Student: The target is MobC, a plasmid mobilization relaxosome protein from Lachnospiraceae: MKEKQPYEKPKMTFVENQPERRKSLKKEKIVPVRFTNWQYECLQNEAREHGYGANISGYIRSQVLVDHTTPQLSKEIRKCEYQINRIVNNIKQCKNSIYVTKEEQKILQEYIEKIYMGQQQCYGKYHIYSKDNQEKLLELEKELKAVGYEIFDILNDMLLGKITVYQKEILIEKLKLVEKFLNM

The starting design is a 90-residue minibinder: GEMIMKAYSVIESVLGDDADSFLDYFNEHGAEFAPFGTFDFDSDEEELDYMMDVAFFYFFNELKNAESDEKREKLAAANEEAMDKLKALR

Structure prediction before any mutation:
């Protein structure tokens, strides 16, 4: 019997849609380079394996230059980014809920902005390979995942209108903890 | 992988006749929740987290668009049951 249920769930087509990171890191020079189809497929696979997704040019820069703006620990940083994106996306959904006041929406938006700033600072601290940096990023992902589960549960209750003043206070405490993790 | 199918089966059992609505949402929007660069998850835990996020957004969208209090109550109960059962897969 096949691994799946009586009908197969379709695999989603991956859609690349990545915004530019920061205006101050604008890339202004182009060097055209040709690859065989085989070489290009290898680059695509390696970029994904190293946490660059479909950003092949970013992967190439990280492999051929000592580039202080492209993380050498890209896989580890991408794992942390994934956990941050989960937290932020869930907050963005819930801040538009009918159970969230305009004042609460503003507070949540302020924390989203603080988290993005902390994420950028984290890149600056831990992009260069060292064993210590690698270990710190692995622990950071673990901590972000754990606090992310707590935030998810609170946001799910908020979506259902089951949230108390106490749970809102805990949500703020957990958002502050995310900021603290990102400033390590 | 196998955890995505287990999670889908849980959601399907909770939604019953409405499971096709979730499948449509998954097929249309699920890519928006995938980790950077791949649907190649490193663990069952990542697959489950992904499916829980997709389910969360599905229920948010359905609750937002519900036309009656009766439908909102059914969706809320379904969401609560689904999340409890998905957490049990951890």
């Amino acid at each position: 019997m096949k691994e799946k249920q009586p009908y197969e769930k379709p695999k989603m087509t991956f859609v690349e849609n990545q915004p530019e990171r920061r205006k101050s890191l604008k890339k202004e020079k182009i060097v055209p380079v040709r690859f065989t189809n085989w070489q290009y497929e290898c680059l695509q696979n390696e970029a994904r394996e190293h946490g660059y997704g479909a950003n092949i040019s970013g992967y190439i820069r990280s492999q051929v230059l000592v580039d202080h703006t492209t993380p050498q620990l890209s896989k580890e940083i991408r794992k942390c980014e994934y956990q941050i994106n989960r937290i932020v996306n869930n907050i963005k959904q819930c801040k538009n809920s009918i159970y969230v006041t305009k004042e609460e929406q503003k507070i949540l938006q302020e924390y989203i902005e603080k988290i993005y700033m902390g994420q950028q600072q984290c890149y600056g601290k831990y992009h260069i390979y060292s064993k210590d940096n690698q270990e710190k990023l692995l622990e950071l992902e673990k901590e972000l995942k754990a606090v992310g589960y707590e935030i998810f549960d609170i946001l799910n209750d908020m979506l259902l209108g089951k949230i108390t003043v106490y749970q809102k206070e805990i949500l703020i405490e957990k958002l502050k903890l995310v900021e603290k993790f990102l400033n390590m | 992988g196998e955890m995505i199918m287990k999670a889908y089966s849980v959601i399907e059992s909770v939604l019953g006749d409405d499971a096709d609505s979730f499948l449509d949402y998954f097929n249309e929007h699920g890519a928006e929740f995938a980790p950077f660069g791949t649907f190649d998850f490193d663990s069952d835990e990542e697959e489950l987290d992904y499916m829980m996020d997709v389910a969360f957004f599905y229920f948010f969208n359905e609750l937002k668009n519900a036309e009656s209090d009766e439908k909102r109550e059914k969706l809320a109960a379904a969401n609560e049951e689904a999340m409890d059962k998905l957490k049990a897969l951890r």

How does it sit?

Tutor: Structures and outcomes here are computed rather than measured, with each substitution judged from a predicted interface. The binder's third helix lies across the target's helices, offering acidic side chains to target Lys79, Arg86 and Lys145, and nonpolar ones to the surface around Phe152 and Leu159. Its fourth helix runs alongside, while its first two meet the target's N-terminal stretch.

Student: The first mutant changes loop phenylalanine 36 to arginine, loop threonine 38 to glutamate and third-helix aspartate 49 to tryptophan. Phe36 rests on target Arg78 and Glu81, Thr38 grazes target Phe14, and Asp49 bonds with target Arg86 and Tyr149. Is affinity gained or lost?

Tutor: Predicted affinity drops, so the start remains the incumbent, our best so far. Trp49 lies against target Tyr149 and Phe152 without the salt bridge or hydrogen bond, Arg36 approaches target Arg78, and Glu38 makes no lasting contact. Lost pairing and charge repulsion could both contribute.

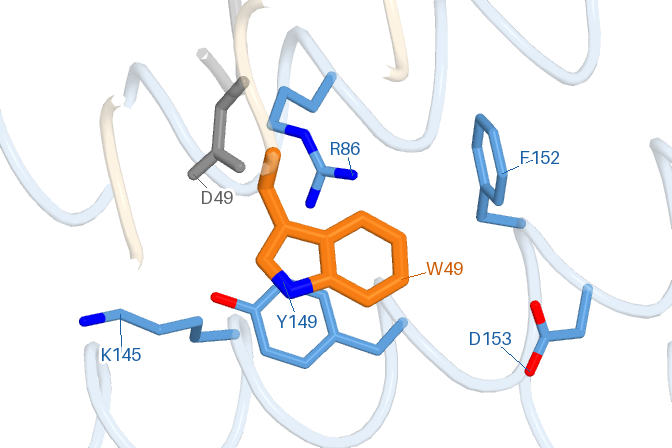
Aspartate 49 to tryptophan, old side chain gray and new orange, with target residues including Arg86, Tyr149 and Phe152 in blue. Each close-up shows one of several predicted models, with close polar atoms joined by dashes; the description keeps to bonds found in a majority of the models.

Student: Binder Phe56, on helix three, nestles among target Asn90, Cys94, Phe152, Leu155 and Leu159, while Glu80, on helix four, pairs with target Lys162. Is phenylalanine 56 to aspartate with glutamate 80 to leucine an upgrade?

Tutor: No, a large predicted downgrade, with no reliable placement of the binder. Burying a charge in a largely nonpolar pocket is probably costly, and leucine cannot form a salt bridge.

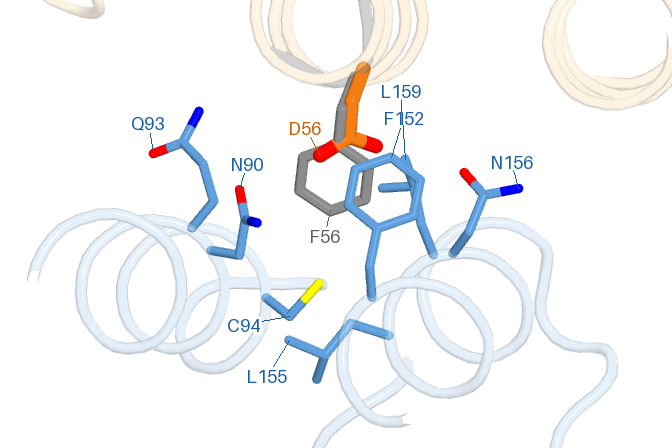
Phenylalanine 56 to aspartate, overlaid on the earlier pose near target Phe152, Leu155 and Leu159.

Student: Neighbouring binder Phe57 leans on target Asn89, Asn90 and Gln93. With phenylalanine 57 to glycine, would binding get stronger?

Tutor: Yes, it is expected to, and this becomes the incumbent. Gly57 only brushes target Gln93, and the binder shifts, shedding some contacts with the target's N-terminal stretch. Perhaps the bulky ring fits that polar patch poorly.

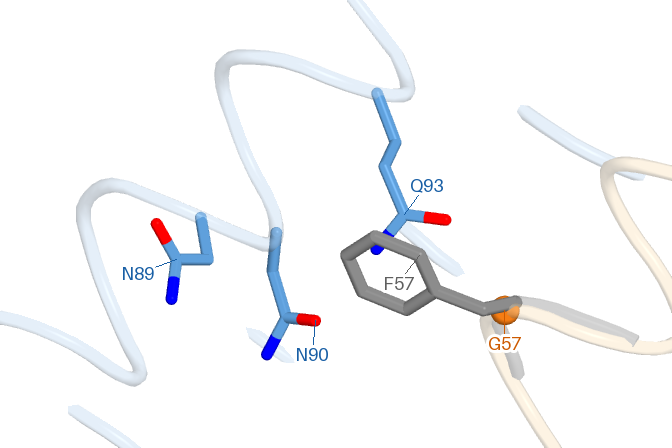
Phenylalanine 57 to glycine, beside target Asn89, Asn90 and Gln93.

Student: Next come proline 35 to tryptophan in the loop, aspartate 53 to threonine on helix three and asparagine 79 to leucine on helix four. Pro35 touches target Tyr82, Asp53 bonds with target Arg86 and Asn90, and Asn79 with target Asn156. Do they strengthen the hold?

Tutor: No, modelled binding is far weaker, and no trustworthy arrangement emerges. Losing the salt bridge to target Arg86 is a plausible cause, though the substitutions cannot be separated.

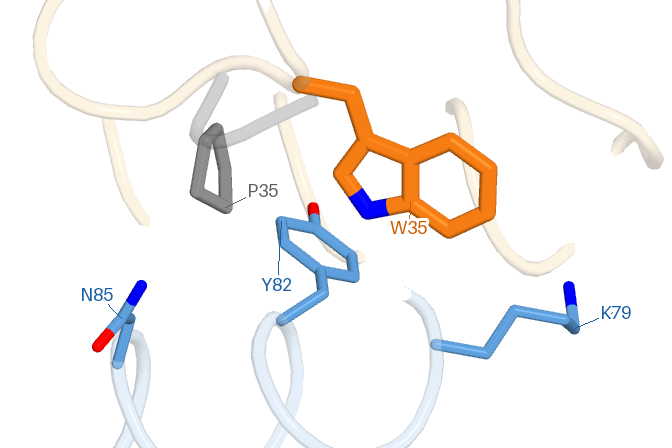
Proline 35 to tryptophan, overlaid on the earlier pose near target Lys79, Tyr82 and Asn85.

Student: How would you classify phenylalanine 56 to tyrosine with asparagine 79 to tryptophan? Binder Phe56 fills its pocket, and Asn79 contacts target Asn156 and Leu160.

Tutor: Affinity-reducing, by prediction. Tyr56 stays in the pocket but loses target Cys94 and Asn156, while Trp79 lies against target Asn156, Leu159 and Leu160 without a hydrogen bond. The pocket may accommodate an added hydroxyl poorly, though either substitution could contribute.

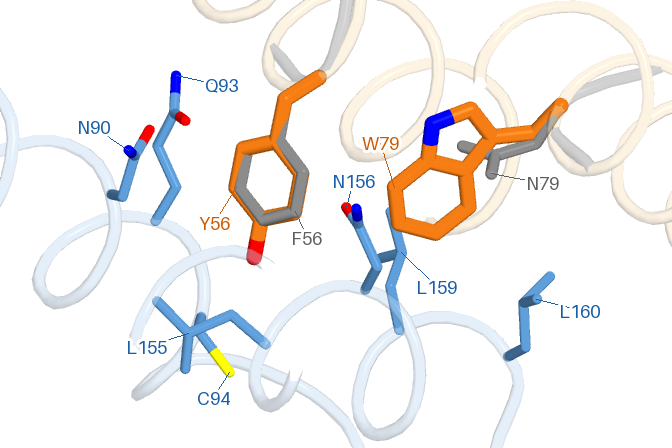
Phenylalanine 56 to tyrosine and asparagine 79 to tryptophan, near target Cys94, Asn156, Leu159 and Leu160.

Student: Binder Phe33, on helix two, skims target Tyr82 and Gln93, and terminal Arg90 rests on target Tyr149. Does a mutant with phenylalanine 33 to tryptophan and arginine 90 to glutamate bind less well?

Tutor: Yes, far less well in the prediction. The binder moves, Trp33 reaches target Asn89 and Gln93, and Glu90 has no stable partner. The new contacts apparently cannot offset the displacement or the lost packing.

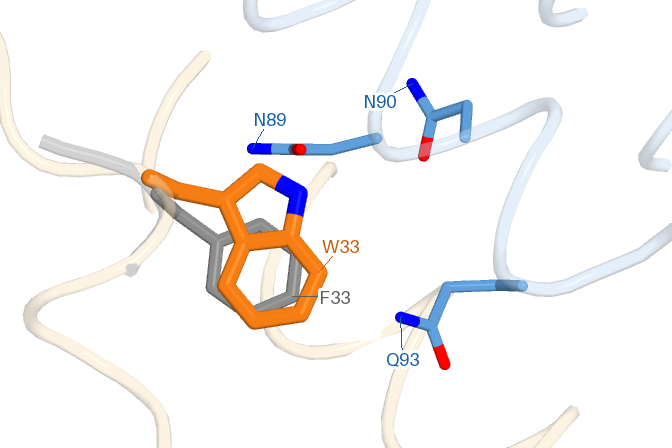
Phenylalanine 33 to tryptophan, beside target Asn89, Asn90 and Gln93.

Student: In the binder's loop, Pro35 meets target Tyr82 and Phe36 meets target Arg78. Does proline 35 to aspartate with phenylalanine 36 to aspartate gain or lose affinity?

Tutor: Neither; computed affinity is about the same, and the incumbent stays. Asp35 still meets target Tyr82, Asp36 grazes target Arg21, and a shift adds packing against target Pro10 and Met12. Neither original ring seems essential.

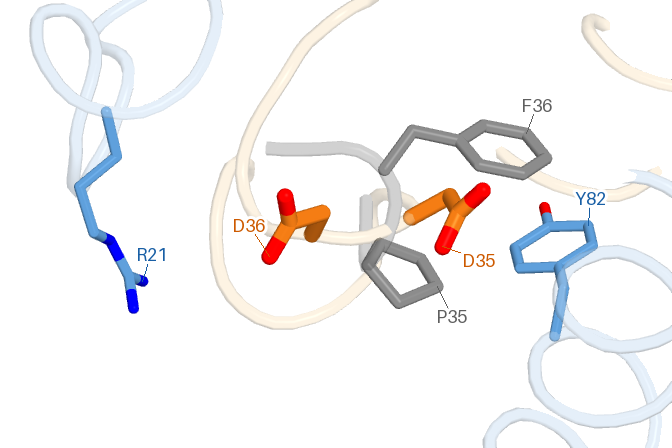
Proline 35 to aspartate and phenylalanine 36 to aspartate, with target Arg21 and Tyr82.

Student: Is aspartate 53 to proline with arginine 90 to phenylalanine an upgrade? Binder Asp53 engages target Arg86 and Asn90, and binder Arg90 touches target Tyr149.

Tutor: No, a steep predicted downgrade that leaves the binder's position uncertain. Proline removes the charge and probably distorts helix three, although the terminal substitution may also matter.

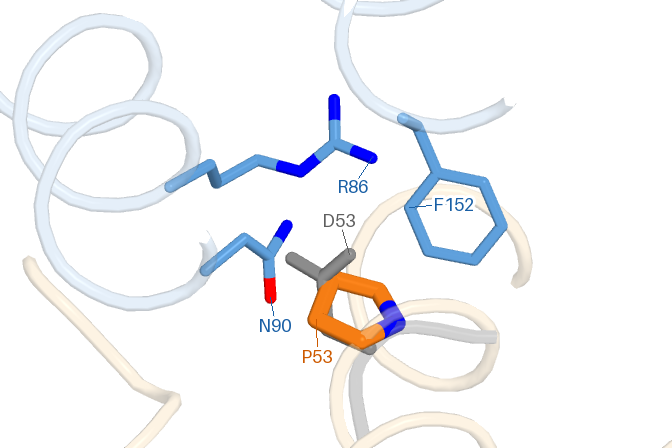
Aspartate 53 to proline, overlaid on the earlier pose near target Arg86, Asn90 and Phe152.

Student: If the binder carried only asparagine 79 to tryptophan, at its contact with target Asn156 and Leu160, would binding get stronger?

Tutor: No, predicted binding stays about level, so it is not kept. Here Trp79 hydrogen-bonds to target Asn156 and lies against Phe152, Leu159 and Leu160. That points to binder Tyr56, alone or in combination, as the earlier pair's problem.

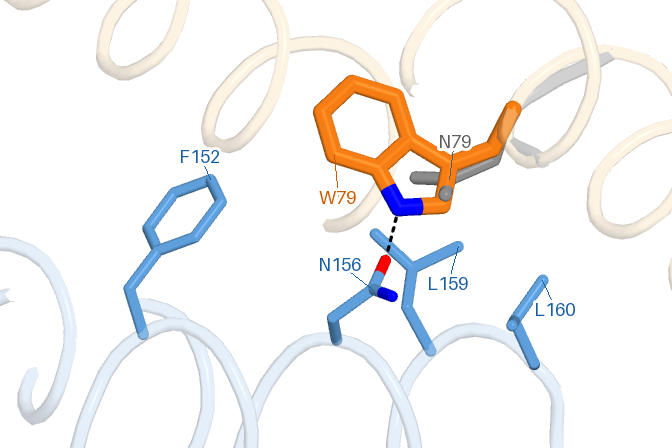
Asparagine 79 to tryptophan, with target Phe152, Asn156, Leu159 and Leu160.

Student: Binder Phe36 touches target Arg78, and Met83, on helix four, touches target Phe152. Does phenylalanine 36 to leucine with methionine 83 to glycine strengthen the hold?

Tutor: No, modelled binding weakens. Leu36 contacts target Arg78, Glu81 and Tyr82, but Gly83 makes no consistent contact. Glycine may cost both nonpolar packing and helix stability, though its effect is not isolated.

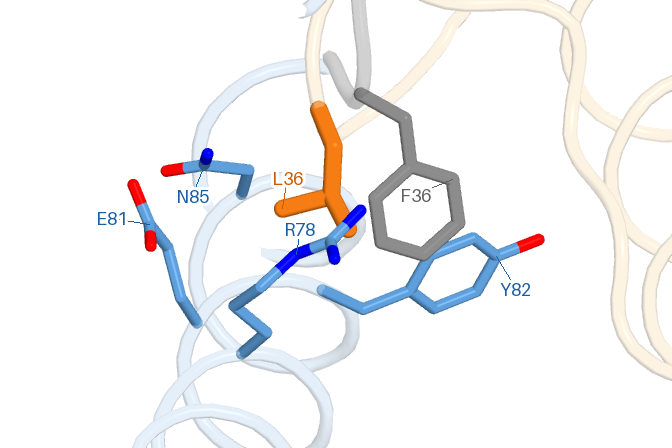
Phenylalanine 36 to leucine, with target Arg78, Glu81, Tyr82 and Asn85.

Student: Classify aspartate 42 to isoleucine with methionine 52 to aspartate. Loop Asp42 pairs with target Lys75 and Lys79, and third-helix Met52 lies against target Phe152.

Tutor: Strongly affinity-reducing, as computed. Ile42 scarcely reaches target Lys79, and Asp52 puts a charge against target Phe152. Binder Glu46 also loses its salt bridge, and Asn79 its hydrogen bond. Both new side chains look mismatched to their surroundings.

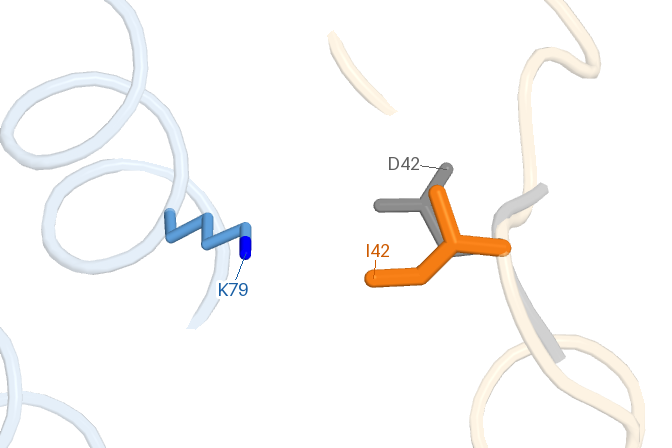
Aspartate 42 to isoleucine, beside target Lys79.

Student: Take phenylalanine 36 to valine, at target Arg78, with aspartate 53 to glutamate, at target Arg86 and Asn90. Does this mutant bind less well?

Tutor: No, it is predicted to bind better and becomes the incumbent. Glu53 keeps both partners and adds target Phe152, Val36 has no regular contact, and a shift brings binder Arg72 onto target Ile98. The longer acid or the repositioning could explain it.

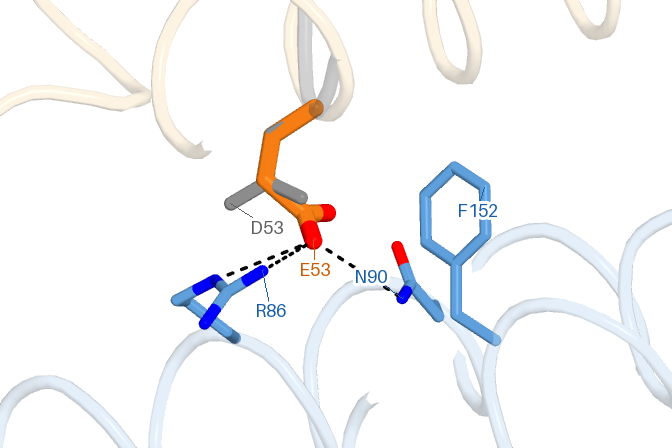
Aspartate 53 to glutamate, with target Arg86, Asn90 and Phe152.

Student: Now helix three takes glutamate 46 to glutamine, glutamate 53 to aspartate and phenylalanine 60 to alanine. Glu46 pairs with target Lys79, Glu53 has those contacts you named, and Phe60 touches target Gln93, Asn96 and Leu159. Is affinity gained or lost?

Tutor: Predicted affinity rises, making this the incumbent. Gln46 settles against target Tyr82, Asp53 retains the bridge to target Arg86, and Ala60 still reaches target Gln93 and Leu159. Less bulk may help the helix seat, but the contacts do not clearly explain the gain.

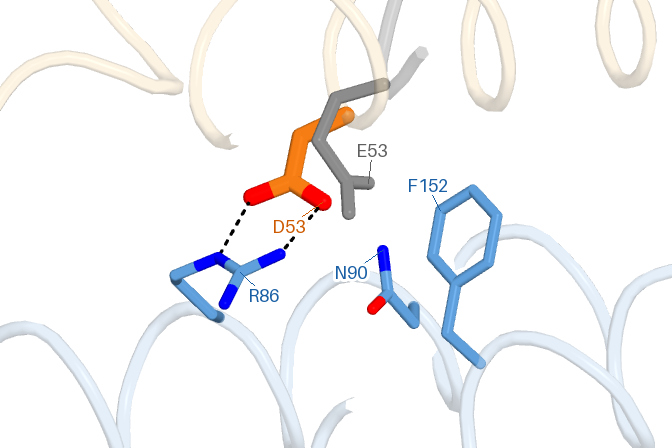
Glutamate 53 to aspartate, with target Arg86, Asn90 and Phe152.

Student: Binder Asn79 still bonds to target Asn156 and touches Leu160. Is asparagine 79 to serine an upgrade?

Tutor: No, more of a predicted sidegrade, and the incumbent stays. Ser79 keeps target Leu160 but drops the hydrogen bond, suggesting that bond is dispensable.

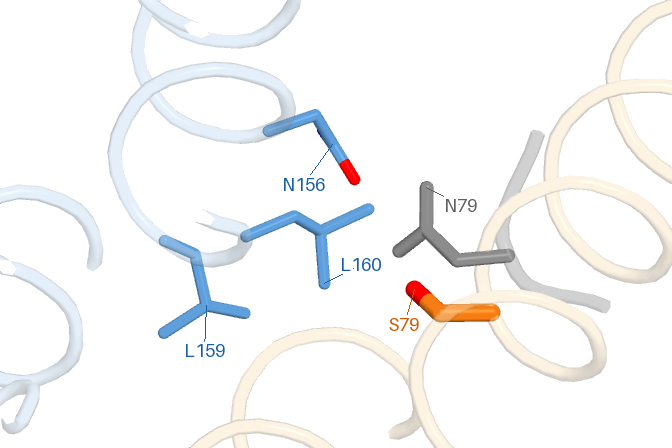
Asparagine 79 to serine, with target Asn156, Leu159 and Leu160.

Student: Binder Ala31, on helix two, just brushes target Phe14. Would alanine 31 to glutamate make binding stronger?

Tutor: No, expected binding is roughly unchanged, so it is not kept. Glu31 finds no lasting partner, probably because it sits at the periphery, though the binder shifts and its Asp42 loses the bridge to target Lys79.

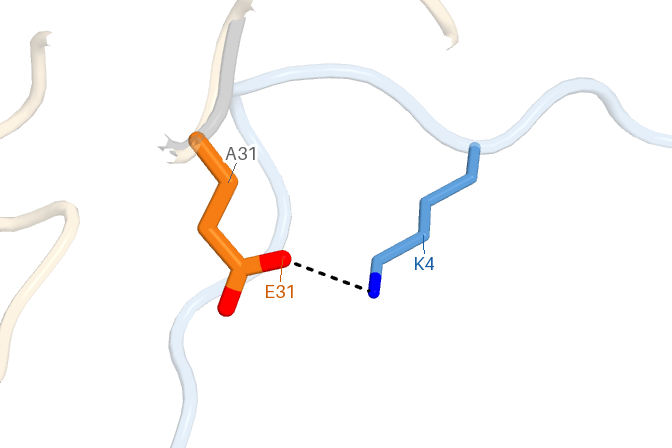
Alanine 31 to glutamate, with target Lys4.

Student: Which design is best overall?

Tutor: The one carrying Val36, Gln46, Gly57 and Ala60, with Asp53 restored. Its interface is confidently modelled, and it is predicted to bind far better than the start: GEMIMKAYSVIESVLGDDADSFLDYFNEHGAEFAPVGTFDFDSDEQELDYMMDVAFGYFANELKNAESDEKREKLAAANEEAMDKLKALR

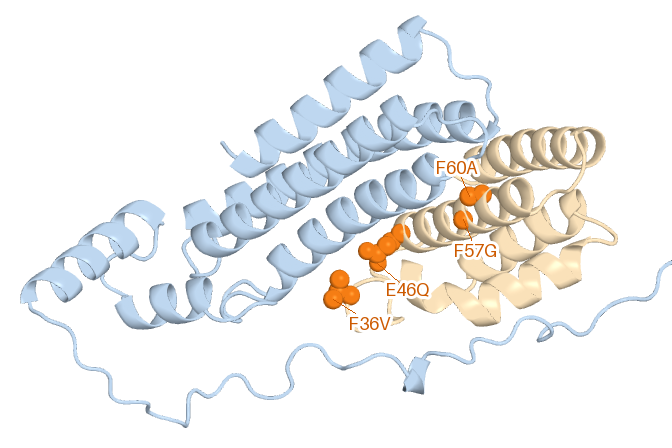
The final complex, target pale blue and binder pale orange, with side chains that differ from the start as orange spheres.

Student: So what does this target want from a binder?

Tutor: The predictions favor phenylalanine at binder position 56, in the pocket by target Phe152, Leu155 and Leu159, supported by nonpolar Met52 and Met83. They favor acids at binder positions 49 and 53 facing target Arg86, and at 42 facing target Lys79, with binder Arg90 on target Tyr149. These preferences are inferred from combined substitutions.

Small residues suit binder position 57 and possibly 60, while 31, 36 and 79 tolerate variety. The predictions argue against putting charge on the nonpolar patch, removing the acids that face target Arg86, or placing proline in the middle of the binder's third helix.